# Editing a minibinder against a bacterial DUF4258 domain-containing protein

The starting design was a 94-residue minibinder that met its target, a bacterial DUF4258 domain-containing protein, through two helices and nearby loops.

Target sequence: MKVVYGAHALDTLAERAIERAWVERTLLSPESVEPDPIHPDRMRAFRALPERDGRVLRVVYVPIPGGARVVTMFLDRGRRRKA

Starting design: MKRFRAEFEVPSLEIAKLVIKVLAQDLFRADLIAYEHGSEKISDNKVRAYVLIEADEKDDSEDVMEYIRNLMDSIQGGAESHLGLVLKSVEQIN

The binder's first helix lay against the target's Pro37 and Ile38 and paired with its Arg44 and Arg58. The second helix crossed the target's Phe74 and reached His8 and Arg16. All structures and outcomes here were computed, and none was measured in a laboratory. Each mutant was compared with its parent, the best design up to that point.

## Mutant 1

With tyrosine in place of Asp26, in the binder's first helix, the modelled interaction became far weaker. The aspartate had formed salt bridges with the target's Arg44 and Arg58. The mutant could not be placed reliably, so its contacts were uncertain, but lost charge pairing was a plausible cause.

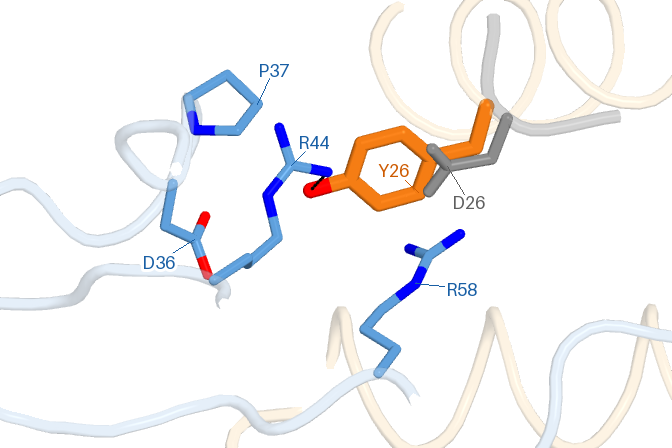
Tyrosine in place of Asp26, with the old side chain gray, the new one orange and the target's Asp36, Pro37, Arg44 and Arg58 blue. In every panel, a dashed line is a polar contact in that particular model; only those that persist from model to model count as bonds in the text.

## Mutant 2

Tryptophan in place of Asp73, in the second helix, weakened the modelled interaction. The aspartate had hydrogen-bonded to the target's His8 and Thr72 and formed a salt bridge with Arg16. Tryptophan merely rested against His8 and Thr72, apparently a poor exchange. The backbone hydrogen bond from the binder's Ile75 to the target's His39 also disappeared.

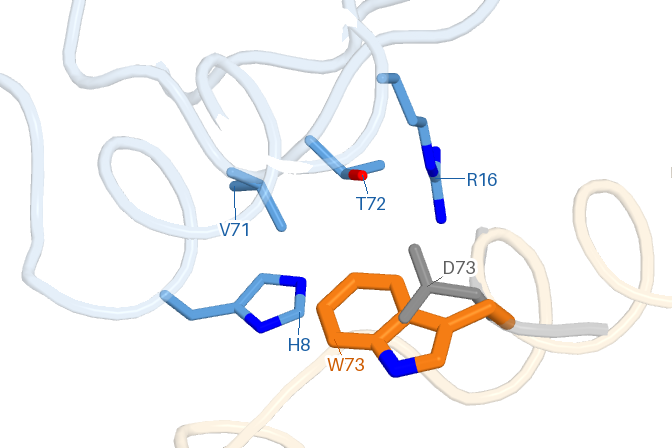
Tryptophan in place of Asp73, with the target's His8, Arg16 and Thr72.

## Mutant 3

Lysine in place of Glu80, in a binder loop, left the modelled interaction about the same. A salt bridge with the target's Arg69 gave way to neighbouring positive charges, which suggested that the bridge had contributed little.

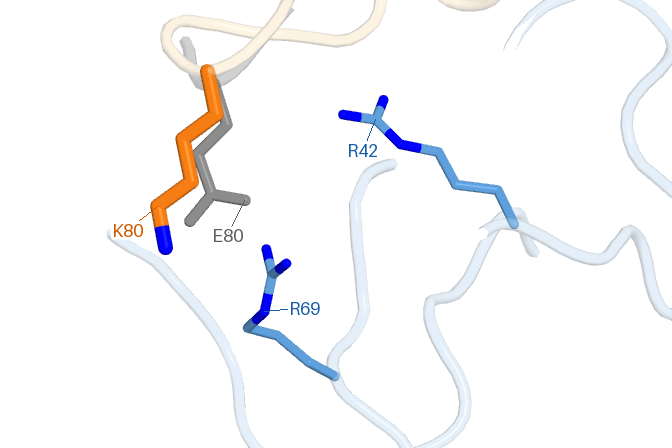
Lysine in place of Glu80, with the target's Arg42 and Arg69.

## Mutant 4

Isoleucine in place of Tyr67, in the second helix, gave a weaker modelled interaction. The tyrosine had lain against the target's Phe74, Asp76 and Arg77 and hydrogen-bonded to Asp76. The shorter, branched isoleucine reached only Arg77. A new backbone hydrogen bond between the binder's Ala30 and that arginine evidently did not compensate.

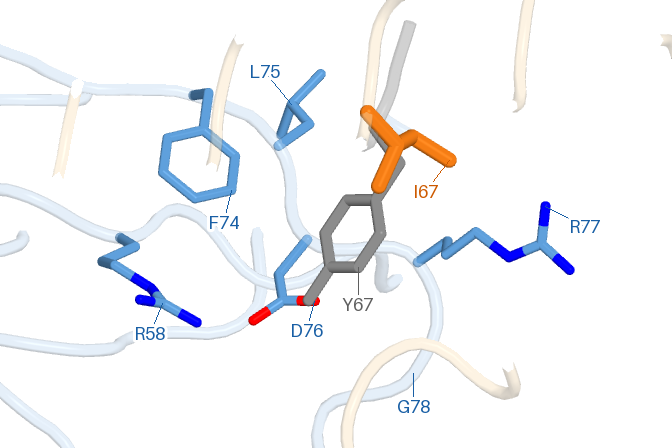
Isoleucine in place of Tyr67, with the target's Phe74, Asp76 and Arg77.

## Mutant 5

Alanine in place of Gly77, in a binder loop, made little difference to the modelled interaction. The backbone hydrogen bond to the target's Arg42 survived, and the added methyl group touched His39 and Arg42, although the binder's Ile75 lost its bond to His39.

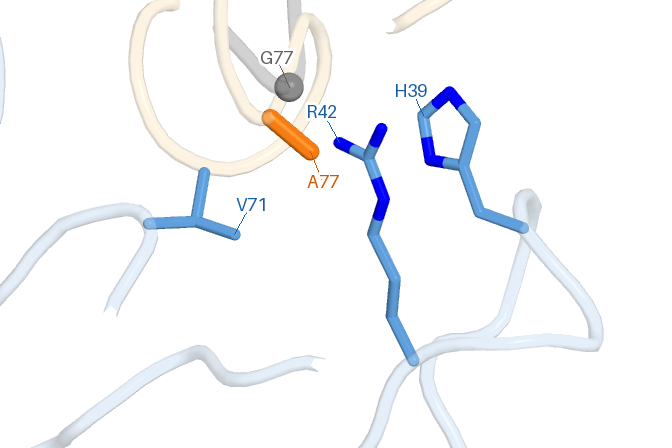
Alanine in place of Gly77, with the target's His39 and Arg42.

## Mutant 6

This mutant combined glutamate in place of Asp31, in a loop, with leucine in place of Asp73, and the modelled interaction got weaker. Neither new side chain held a steady contact. Position 31 lost its salt bridge to the target's Arg80, and position 73 its bonds to His8, Arg16 and Thr72. Either edit, or both, could have been responsible.

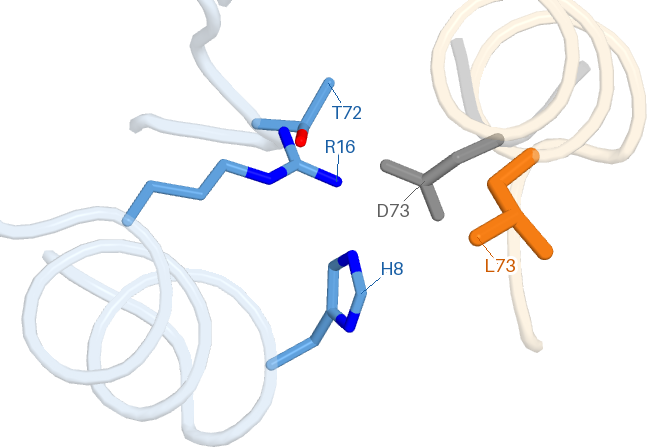
Leucine in place of Asp73, with the target's His8, Arg16 and Thr72.

## Mutant 7

Arginine in place of Asp73 weakened the modelled interaction sharply. It kept none of the aspartate's contacts and found no lasting replacements. The binder's Asp31 came to rest on the target's Arg80, while the Ile75 backbone bond was lost. The site beside the target's Arg16 seemed to suit a small acid, and a positive charge was probably repelled.

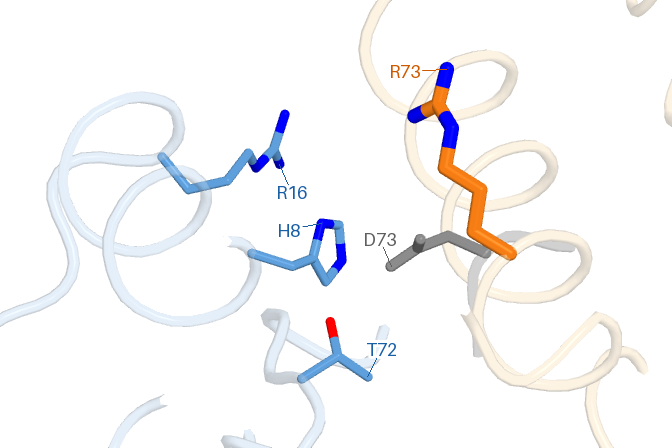
Arginine in place of Asp73, with the target's His8, Arg16 and Thr72.

## Mutant 8

With leucine in place of Glu80, the modelled interaction hardly changed. Leucine gave up the salt bridge and only grazed the target's Arg42 and Arg69. The binder's Ile75 lost its backbone bond too, so both links appeared dispensable.

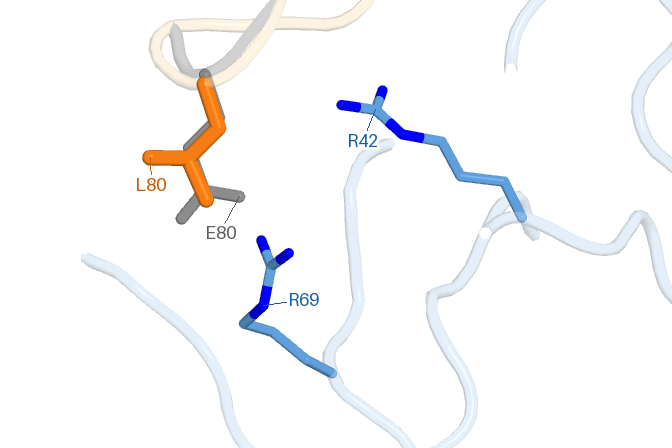
Leucine in place of Glu80, with the target's Arg42 and Arg69.

## Mutant 9

Methionine in place of Leu83, in a binder loop, kept the modelled interaction roughly level. Both hydrophobic side chains nestled against the target's Ile38, which seemed to accept either shape. The binder's Ile75 again lost its bond to His39.

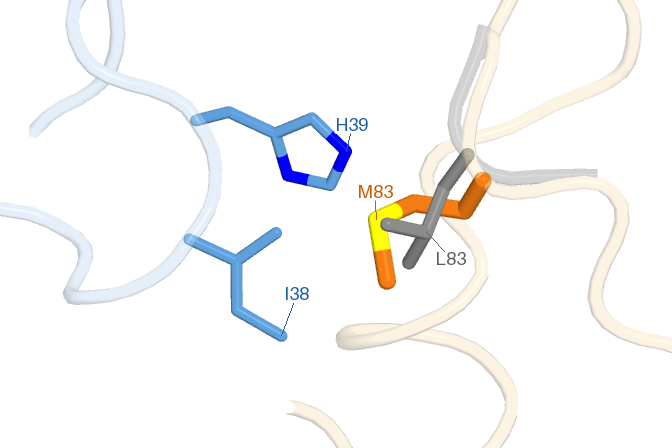
Methionine in place of Leu83, with the target's Ile38 and His39.

## Mutant 10

Valine in place of Leu71, in the second helix, had no clear effect on the modelled interaction. Though smaller, valine still reached the target's Phe74. The binder's Ser74 gained a hydrogen bond to the target's Arg58, while the Ile75 backbone bond dropped out.

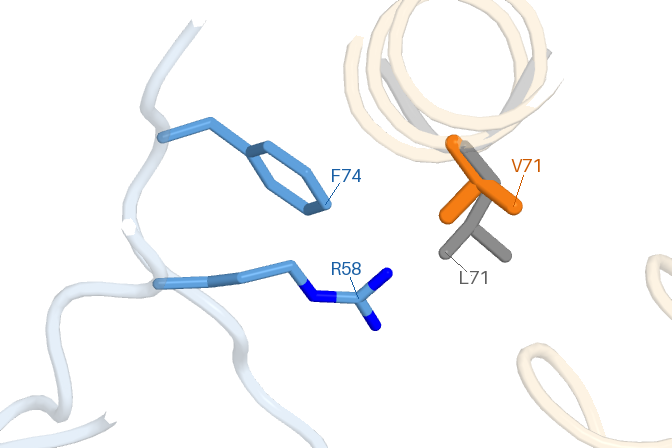
Valine in place of Leu71, with the target's Arg58 and Phe74.

## Mutant 11

With aspartate in place of Tyr67, the modelled interaction got weaker. Aspartate formed a salt bridge with the target's Arg77 but left Phe74 and Asp76. The binder's Ser74 gained a bond to Arg58, but its Ile75 and Gly77 lost their hold on the target's Ile38, His39 and Arg42. As with isoleucine, the missing ring was a likely cause.

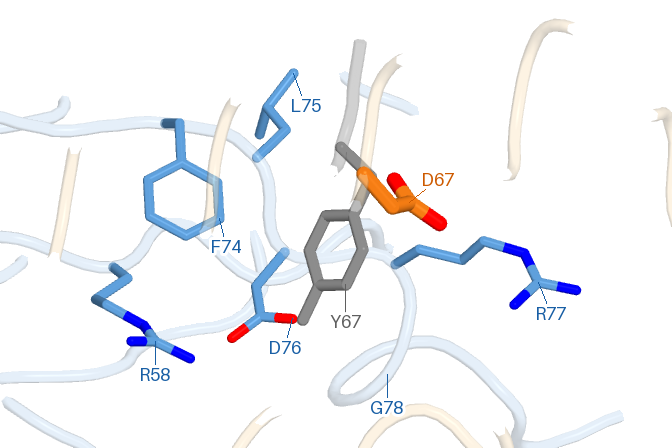
Aspartate in place of Tyr67, with the target's Phe74, Asp76 and Arg77.

## Mutant 12

Glutamine in place of Ser74, in the second helix, together with lysine in place of His82, in a loop, made the modelled interaction stronger. Serine had simply touched the target's Phe74, whereas the longer glutamine hydrogen-bonded to Arg44 and Arg58 and lay against Val60. The binder's Glu80 also gained a salt bridge with the target's Arg42.

Position 82 had no stable contact before or after. The contacts thus pointed toward glutamine, but neither edit was tested alone. Both were carried forward in the new parent.

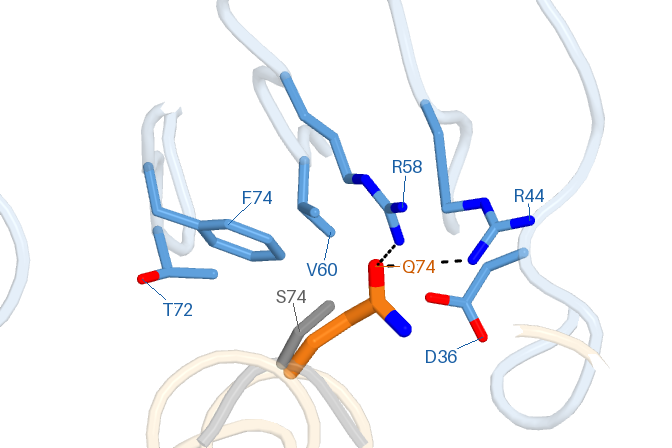
Glutamine in place of Ser74, with the target's Arg44, Arg58, Val60 and Phe74.

## Mutant 13

Tyrosine in place of Asp26, now in the new parent, made the modelled interaction much weaker. Tyrosine hydrogen-bonded to the target's Asp36 and touched Pro37, but the salt bridges to Arg44 and Arg58 were gone. The binder's Val22 also left Pro37, and its Gln74 released Arg44. A bulky, neutral ring appeared ill suited to these arginines.

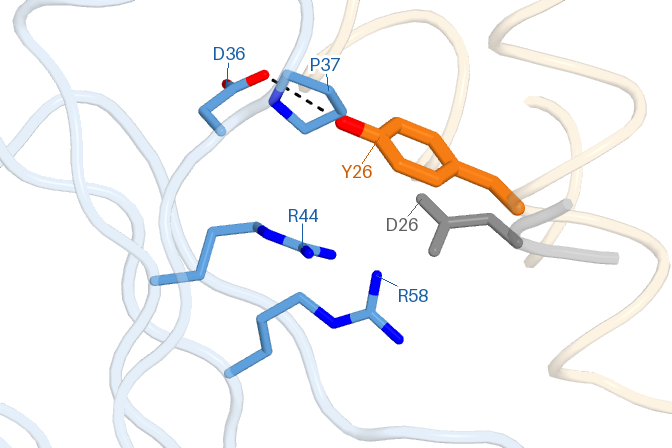
Tyrosine in place of Asp26, with the target's Asp36, Pro37, Arg44 and Arg58.

## Mutant 14

Asparagine in place of Gln74 strengthened the modelled interaction, and this mutant became the parent. The shorter amide kept the contacts with the target's Arg44, Arg58 and Val60, added a hydrogen bond to Asp36 and touched Phe74. An amide both donates and accepts hydrogen bonds, and this length seemed to fit the mixed charges better. The binder's Ser81 replaced Ile75 in bonding to the target's His39.

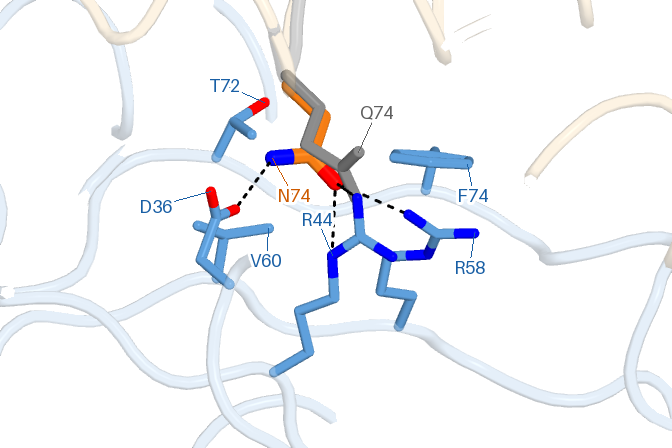
Asparagine in place of Gln74, with the target's Asp36, Arg44, Arg58, Val60 and Phe74.

## Mutant 15

Phenylalanine in place of Tyr67 left the modelled interaction essentially unchanged, and tyrosine was retained. The ring still covered the target's Phe74, Asp76 and Arg77, but the hydrogen bonds to Asp76 and the Arg77 backbone vanished. Set beside the isoleucine and aspartate mutants, this implied that the ring mattered more than the hydroxyl.

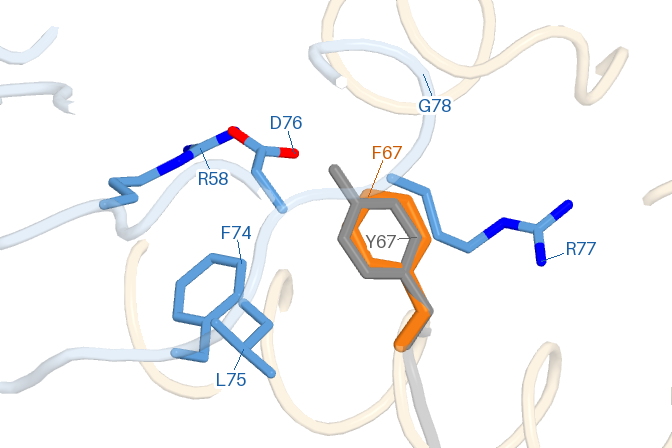
Phenylalanine in place of Tyr67, with the target's Phe74, Asp76 and Arg77.

## Mutant 16

With glutamate in place of Asp26, the modelled interaction grew stronger, and the edit was kept. The salt bridges to the target's Arg44 and Arg58 persisted. The binder's Ile75 regained its bond to His39, while its Asn74 left the target's Val60. The longer acid may have paired more comfortably, but the contacts alone did not explain the gain.

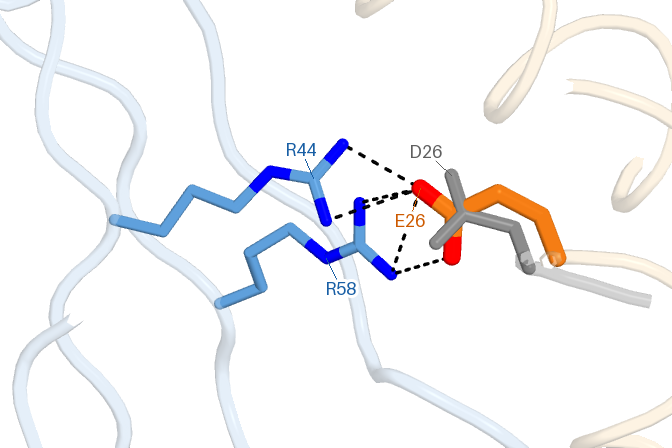
Glutamate in place of Asp26, with the target's Arg44 and Arg58.

## What the predictions favored

Mutant 16, carrying Glu26, Asn74 and Lys82, was the best design overall. Its interface was confidently predicted, and its modelled interaction was far stronger than that of the starting design.

Final design: MKRFRAEFEVPSLEIAKLVIKVLAQELFRADLIAYEHGSEKISDNKVRAYVLIEADEKDDSEDVMEYIRNLMDNIQGGAESKLGLVLKSVEQIN

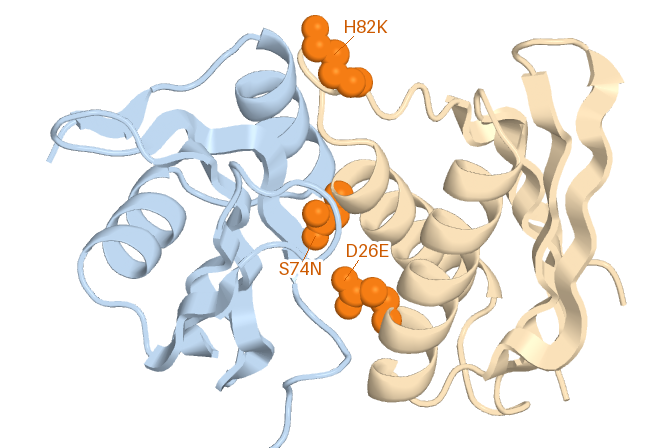
The final complex, with the target pale blue, the binder pale orange and the side chains that differ from the start as orange spheres.

The predictions favored an acid at binder position 26, preferably glutamate, facing the target's Arg44 and Arg58, and a short amide at 74 linking those arginines with Asp36. They also favored aspartate at 73, beside the target's His8, Arg16 and Thr72, and an aromatic ring at 67, across its Phe74, Asp76 and Arg77.

Binder positions 71 and 83 accepted similar hydrophobic side chains against the target's Phe74 and Ile38. Position 77 accepted alanine, and position 80 tolerated even charge reversal. The edits to avoid, by these predictions, were those that removed the ring at 67 or exchanged the acids at 26 and 73 for bulky neutral side chains or, at 73, a positive one.